A threonine sits near the middle of the helical face examined here, with polar and charged side chains toward one end and leucines toward the other. The target is a signal transduction histidine kinase dimerisation/phosphoacceptor domain-containing protein from a Gemmatimonadaceae bacterium, possibly a single domain of it.

Target sequence: MDQSSNRAKLAEVRHTLNNPLTALLTEAQLLQLEELPDEQKQSVDRIVELCRRTIDAVKQLDNILLTE

Starting minibinder, 93 residues: SRLKRRHERRGREIAKELVKELPNSKLARVFLNTVLAQDSLSKDPDFITALDRIEAAFDRSKDKRERELGKKYLNEFREVLNLIEAVEAAEAA

The predicted pose of the binder on its target:
Amino acid sequence: MDQSSNRAKLAEVRHTLNNPLTALLTEAQLLQLEELPDEQKQSVDRIVELCRRTIDAVKQLDNILLTE
Amino acid sequence: SRLKRRHERRGREIAKELVKELPNSKLARVFLNTVLAQDSLSKDPDFITALDRIEAAFDRSKDKRERELGKKYLNEFREVLNLIEAVEAAEAA
Repeated sequence: MDQSSNRAKLAEVRHTLNNPLTALLTEAQLLQLEELPDEQKQSVDRIVELCRRTIDAVKQLDNILLTE
Repeated sequence: SRLKRRHERRGREIAKELVKELPNSKLARVFLNTVLAQDSLSKDPDFITALDRIEAAFDRSKDKRERELGKKYLNEFREVLNLIEAVEAAEAA
């Protein structure tokens, strides 16, 4: 299998994941602007953190491909 | 393409400029974060939905300056997306 073809496929998967994840992050951040009870605020803060970590992990797929 | 990347840089600068104009606006920060999280700028439906949500939040703001600048900068940003779409269409032809 050609490395160039695999790189293109992985870039496509990265874009497919990045778009909904960033939209999810946006929704969570908009919710953080609402006046929420402490328990729900804590849950939203955790969701934002998980989204950021997931987005960062997806971005690191390019680094894995380049070192292979 | 070089032209697409130029428009993308302009889009990111628009979001940065809004934060500079509204340094205490968490909503302006959400807009910037949303734009910077994109690995490329396009009219992807999830991204457009996010922009619509951000615009609605600006429209509901009780701060007049936040409402006016948010609308202005989001309009400018959407024009950049129109330019990117046009460049992509021309390159596909």

All structures and binding effects described here are computed, and none has been measured.

Binder Thr34, Ala50 and Ile54 surround that threonine, target Thr26. The binder loop between helices 2 and 3 meets target Arg14, His15, Asn18 and Asn19, while the two helices extend over target Leu30 and Leu33. Each mutant is compared with the parent sequence, meaning the best design so far, and its substitutions are kept only where stated.

Changing Ala50 to Tyr in binder helix 3 ranks far lower than the parent sequence. Alanine rests against target Thr26, whereas the tyrosine mutant cannot be placed reliably on the target. The ring is probably too large for the space between the helices.

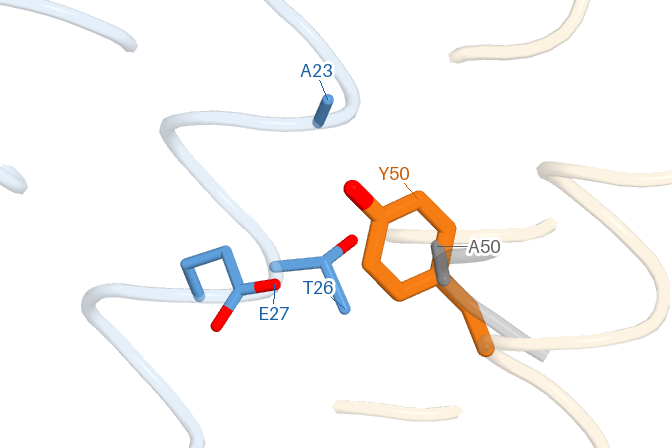
Ala50 to Tyr near target Ala23, Thr26 and Glu27, with the old side chain gray, the new one orange and target residues blue. These views use one predicted model apiece and draw its polar contacts as dashes; the discussion ignores those that don't recur across predictions.

Changing Ala50 to Ser ranks higher. Serine lies against target Thr26 just as alanine does. A small hydroxyl may suit this partly polar neighbor, although no new hydrogen bond appears to explain the gain. Ser50 is carried forward into the parent sequence.

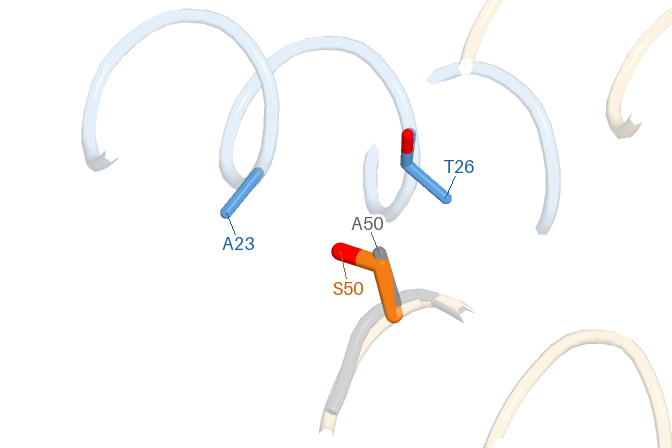
Ala50 to Ser, with target Ala23 and Thr26.

Asn33 to Phe in helix 2, together with Ser40 to Ala in the loop, scores below the parent sequence. Position 33 trades a hydrogen bond to target Gln29 for nonpolar contact with target Leu25, and position 40 loses its faint contact with target His15. The backbone hydrogen bond between binder Asp39 and target Asn18 also disappears. This mutant alone cannot show which substitution is responsible.

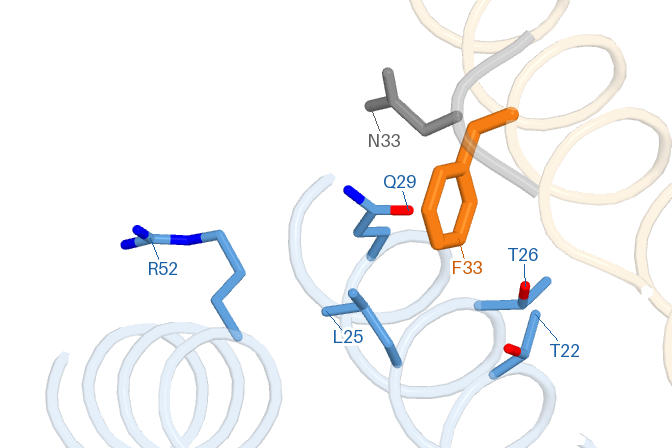
Asn33 to Phe, with target Leu25, Gln29 and Arg52.

With Asp46 to Asn and Ser50 to Tyr, both in helix 3, the modelled interaction gets much weaker. In the parent sequence, Asp46 grazes target Asn19, Pro20 and Ala23, and Ser50 meets target Thr26. The mutant has no dependable bound arrangement, echoing the earlier tyrosine result and leaving the effect of Asn46 unknown.

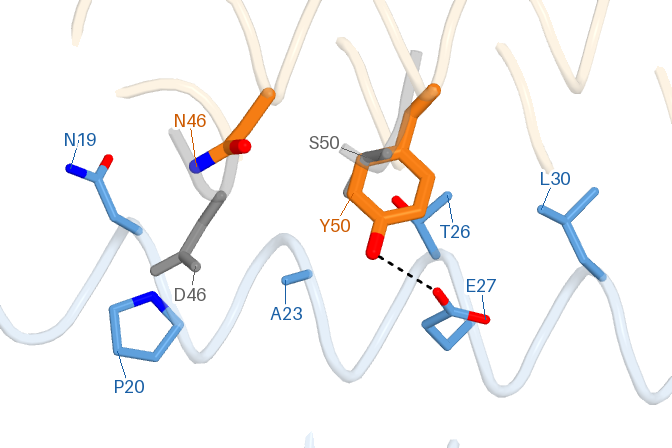
Ser50 to Tyr and Asp46 to Asn, with target Asn19, Pro20, Ala23 and Thr26.

Combining Asp44 to Trp in the loop with Ser50 to Gln is predicted to be harmful. Tryptophan still touches target Asn19, but the hydrogen bond moves from that residue to target His15. Glutamine spreads across target Ala23, Thr26 and Glu27, hydrogen bonding to the glutamate. Binder Asp39 meanwhile loses its backbone bond with target Asn18, so the larger side chains may gain contacts at the cost of unseating the loop.

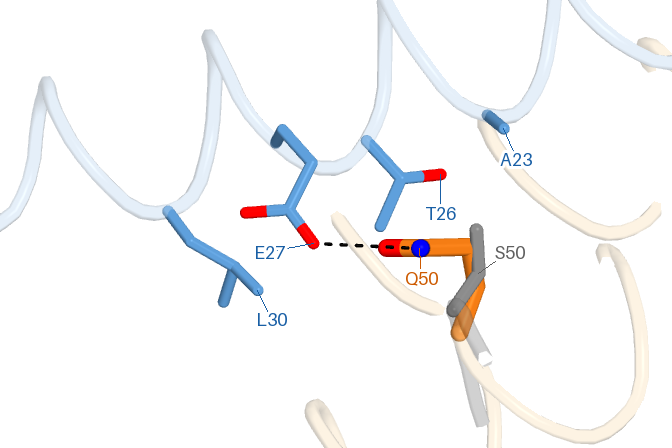
Ser50 to Gln, with target Ala23, Thr26 and Glu27.

Arg53 to Ile, in helix 3, scores far below the parent sequence. Arginine forms a salt bridge with target Glu27 and lies along target Leu30, while isoleucine keeps only the leucine contact. Binder Asn33 and Asp39 also lose their hold on target Gln29 and Asn18, respectively. Nonpolar contact alone appears to be a poor replacement for a long, positive side chain here.

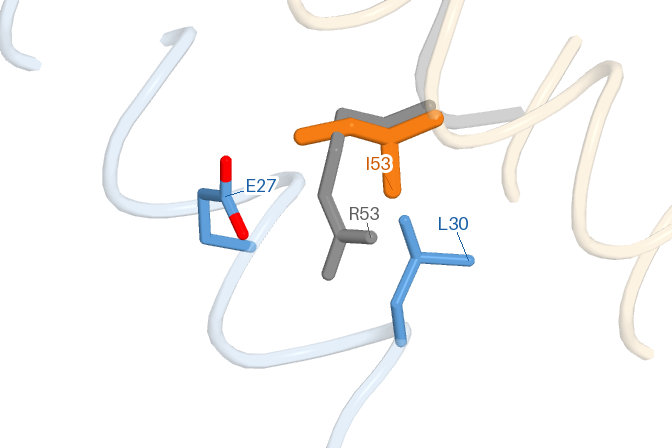
Arg53 to Ile, with target Glu27 and Leu30.

The mutant carrying Gln38 to Asn in the loop and Ser50 to Tyr ranks far lower. Gln38 normally hydrogen bonds to target Thr22, with Ser50 against target Thr26, but the mutant yields no trustworthy complex. Tyr50 is the likely cause, since it has the same effect alone.

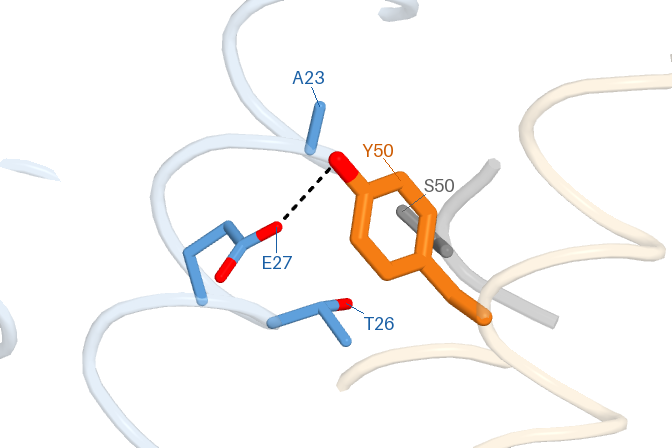
Ser50 to Tyr, with target Ala23, Thr26 and Glu27.

Asn33 to Phe on its own is predicted to be harmless, with no gain. The hydrogen bond to target Gln29 becomes a glancing contact. Binder Thr34 settles against target Thr26, while Asp39 loses its backbone bond with target Asn18 and Arg53 leaves target Leu30. The earlier decline with Phe33 therefore seems to stem from Ser40 to Ala or from the pairing.

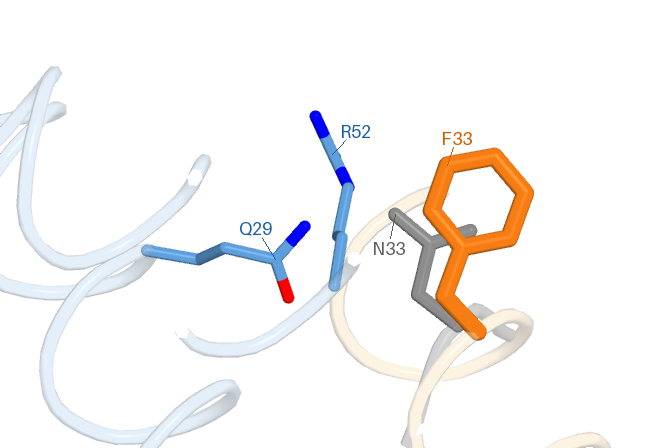
Asn33 to Phe, with target Gln29 and Arg52.

Ser50 to Gly with Arg53 to Met weakens the modelled interaction. Glycine hardly reaches target Thr26. Methionine covers target Glu27 and Leu30 as arginine does, but has no charge for the salt bridge. Either loss could matter, and a new contact between binder Ile54 and target Leu30 does not compensate.

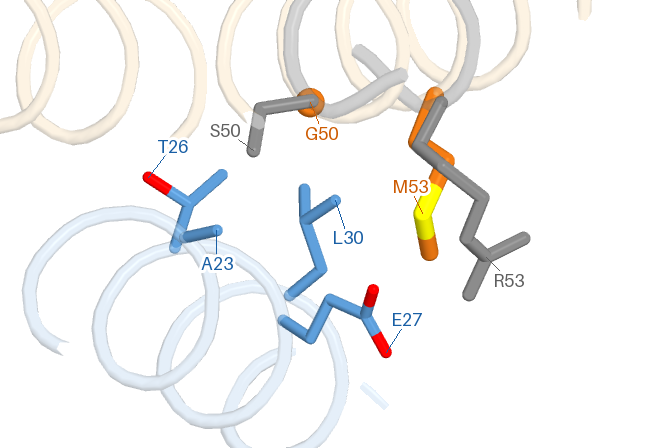
Arg53 to Met and Ser50 to Gly, with target Thr26, Glu27 and Leu30.

Val30 to Tyr in helix 2, paired with Asp46 to Leu, ranks lower. Valine sits against target Gln29 and Leu30, whereas tyrosine exchanges the latter for target Leu33. Leu46 makes firmer contact with target Asn19 and Pro20 than the aspartate does. Hydrogen bonds to target Asn18, Thr22 and Gln29 are lost elsewhere, suggesting that the added bulk shifts the binder.

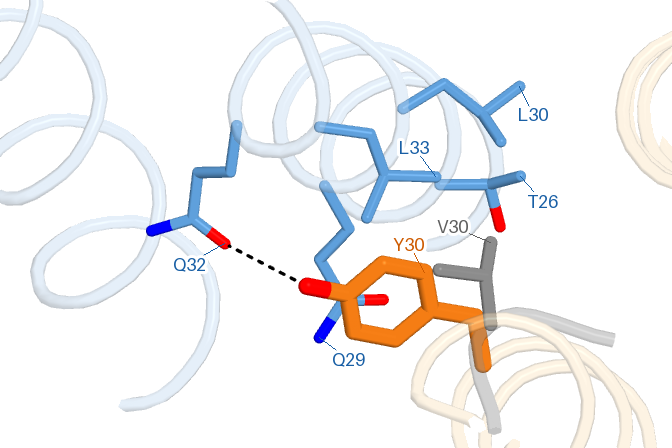
Val30 to Tyr, with target Gln29, Leu30 and Leu33.

Asp44 to Gln, with Ala57 to Leu in helix 3, scores about level with the parent sequence. Glutamine preserves the hydrogen bond to target Asn19, so a negative charge seems unnecessary there. Leucine closes onto target Leu30, which alanine only brushes, and binder Asp46 moves against target Asn19, without net benefit.

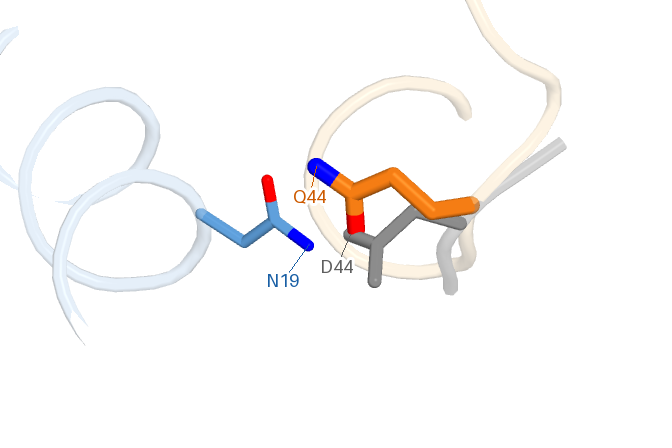
Asp44 to Gln, with target Asn19.

Ser50 to Asp plus Ala57 to Ser is predicted to be harmful. Position 57 remains at the fringe of target Leu30. Asp50 keeps the contact with target Thr26 and adds Ala23, but brings its negative charge close to target Glu27. Repulsion is a plausible cause, and hydrogen bonds to target Thr22 and Gln29 vanish as well.

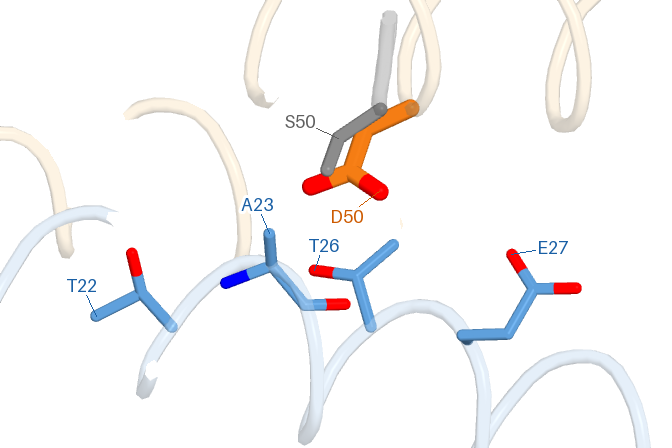
Ser50 to Asp, with target Ala23, Thr26 and Glu27.

Asp39 to Ser in the loop, combined with Ser50 to Ala, ranks lower. Ser39 retains the hydrogen bond to target His15 but gives up the aspartate's contacts with target Asn18, and Ala50 still meets target Thr26. Because alanine already ranks below serine at position 50, the cost of Ser39 itself is uncertain.

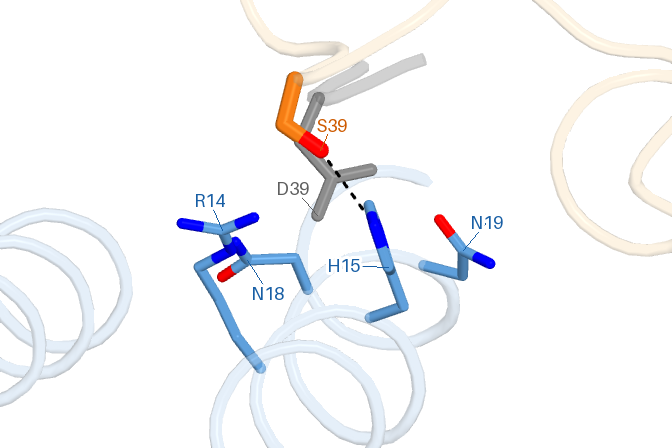
Asp39 to Ser, with target Arg14, His15 and Asn18.

Asn33 to Gln and Gln38 to Thr together leave the modelled interaction essentially unchanged. The hydrogen bonds to target Gln29 and Thr22 both give way to marginal contacts, which suggests that neither bond is essential.

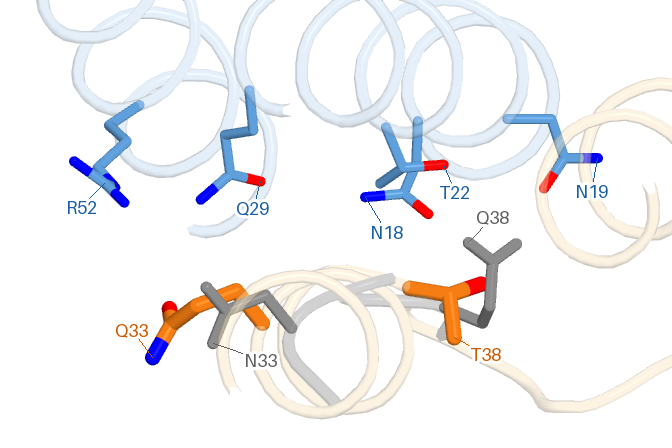
Gln38 to Thr and Asn33 to Gln, with target Asn19, Thr22, Gln29 and Arg52.

The loop mutant with Asp39 to Glu and Asp44 to Glu ranks about the same as the parent sequence. The longer Glu39 forms a salt bridge with target Arg14 and keeps the hydrogen bond to target His15, but lets go of target Asn18. Glu44 touches target Asn19 without the former hydrogen bond. These gains and losses may cancel.

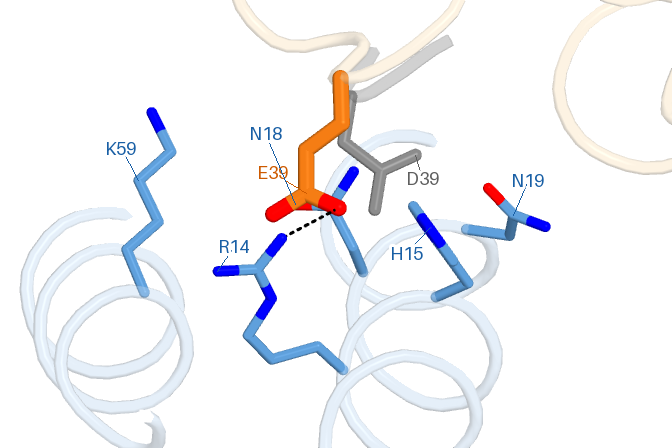
Asp39 to Glu, with target Arg14, His15 and Asn18.

Ser40 to Thr with Ala57 to Ile is predicted to be neutral. Threonine, like serine, only skims target His15. Isoleucine firms up the contact with target Leu30, but as with leucine, the added nonpolar surface brings no evident advantage.

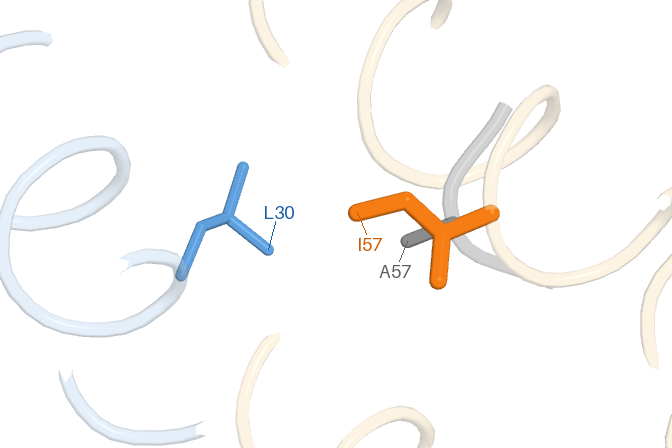
Ala57 to Ile, with target Leu30.

Gln38 to Lys with Asp39 to Glu scores far above the parent sequence, and both substitutions are kept. Where glutamine hydrogen bonds to target Thr22, lysine lies across it and bonds to target Asn19 instead. Glu39 loses the hydrogen bond to target His15 but stays against it, keeps the backbone bond with target Asn18, reaches target Lys59 and forms a salt bridge with target Arg14. Elsewhere, binder Asp46 settles on target Ala23, while binder Asn33 and Asp44 lose their hydrogen bonds. Since Glu39 gives no gain alongside Glu44 and Lys38 is never tested alone, neither substitution can take sole credit.

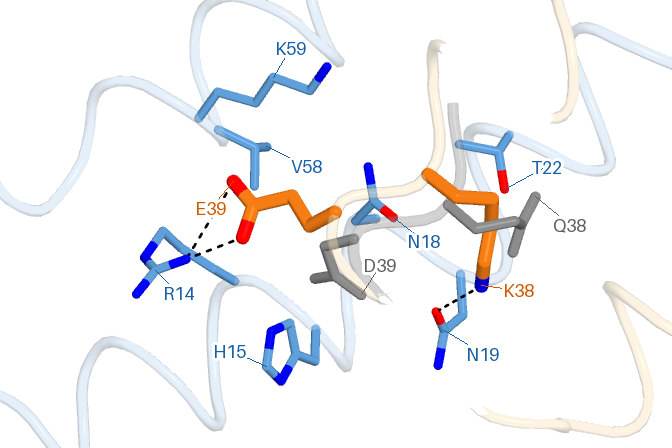
Asp39 to Glu and Gln38 to Lys, with target Arg14, His15, Asn18, Asn19, Thr22 and Lys59.

The best design overall thus carries Gln38 to Lys, Asp39 to Glu and Ala50 to Ser. It ranks far higher than the starting design, and its interface is predicted with confidence.

Final sequence: SRLKRRHERRGREIAKELVKELPNSKLARVFLNTVLAKESLSKDPDFITSLDRIEAAFDRSKDKRERELGKKYLNEFREVLNLIEAVEAAEAA

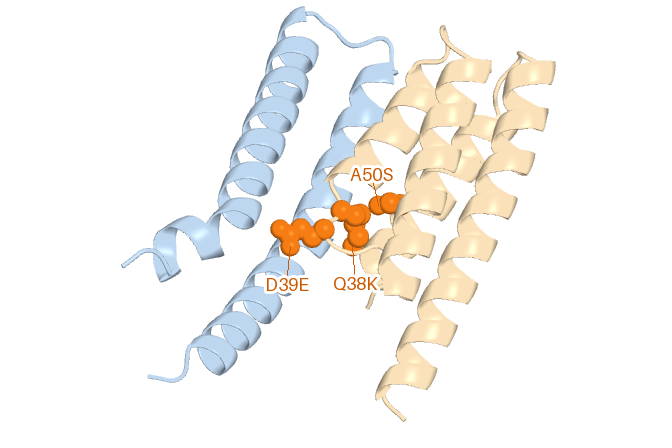
The final complex, with the target pale blue, the binder pale orange and side chains that differ from the start shown as orange spheres.

Against this target, the predictions favor a close fit around target Thr26, with a salt bridge on either side. At the center, binder position 50 does best with a small serine, flanked by Thr34 and Ile54. On one side, binder Arg53 supplies a long, positive partner for target Glu27, and Val30 and Lys26 cover the target's leucines. On the other, the favored loop pairs Lys38 with Glu39, long charged side chains that reach target Asn19 and Arg14, supported by backbone hydrogen bonds with target Asn18 and Lys59. Binder positions 33, 44 and 57 tolerate some variation without evident gain. The predictions most clearly disfavor tyrosine at position 50 and isoleucine in place of Arg53. Less directly, the double mutants argue against glycine, glutamine or an acid at position 50, an uncharged methionine at position 53, and added bulk at positions 30 and 46 together.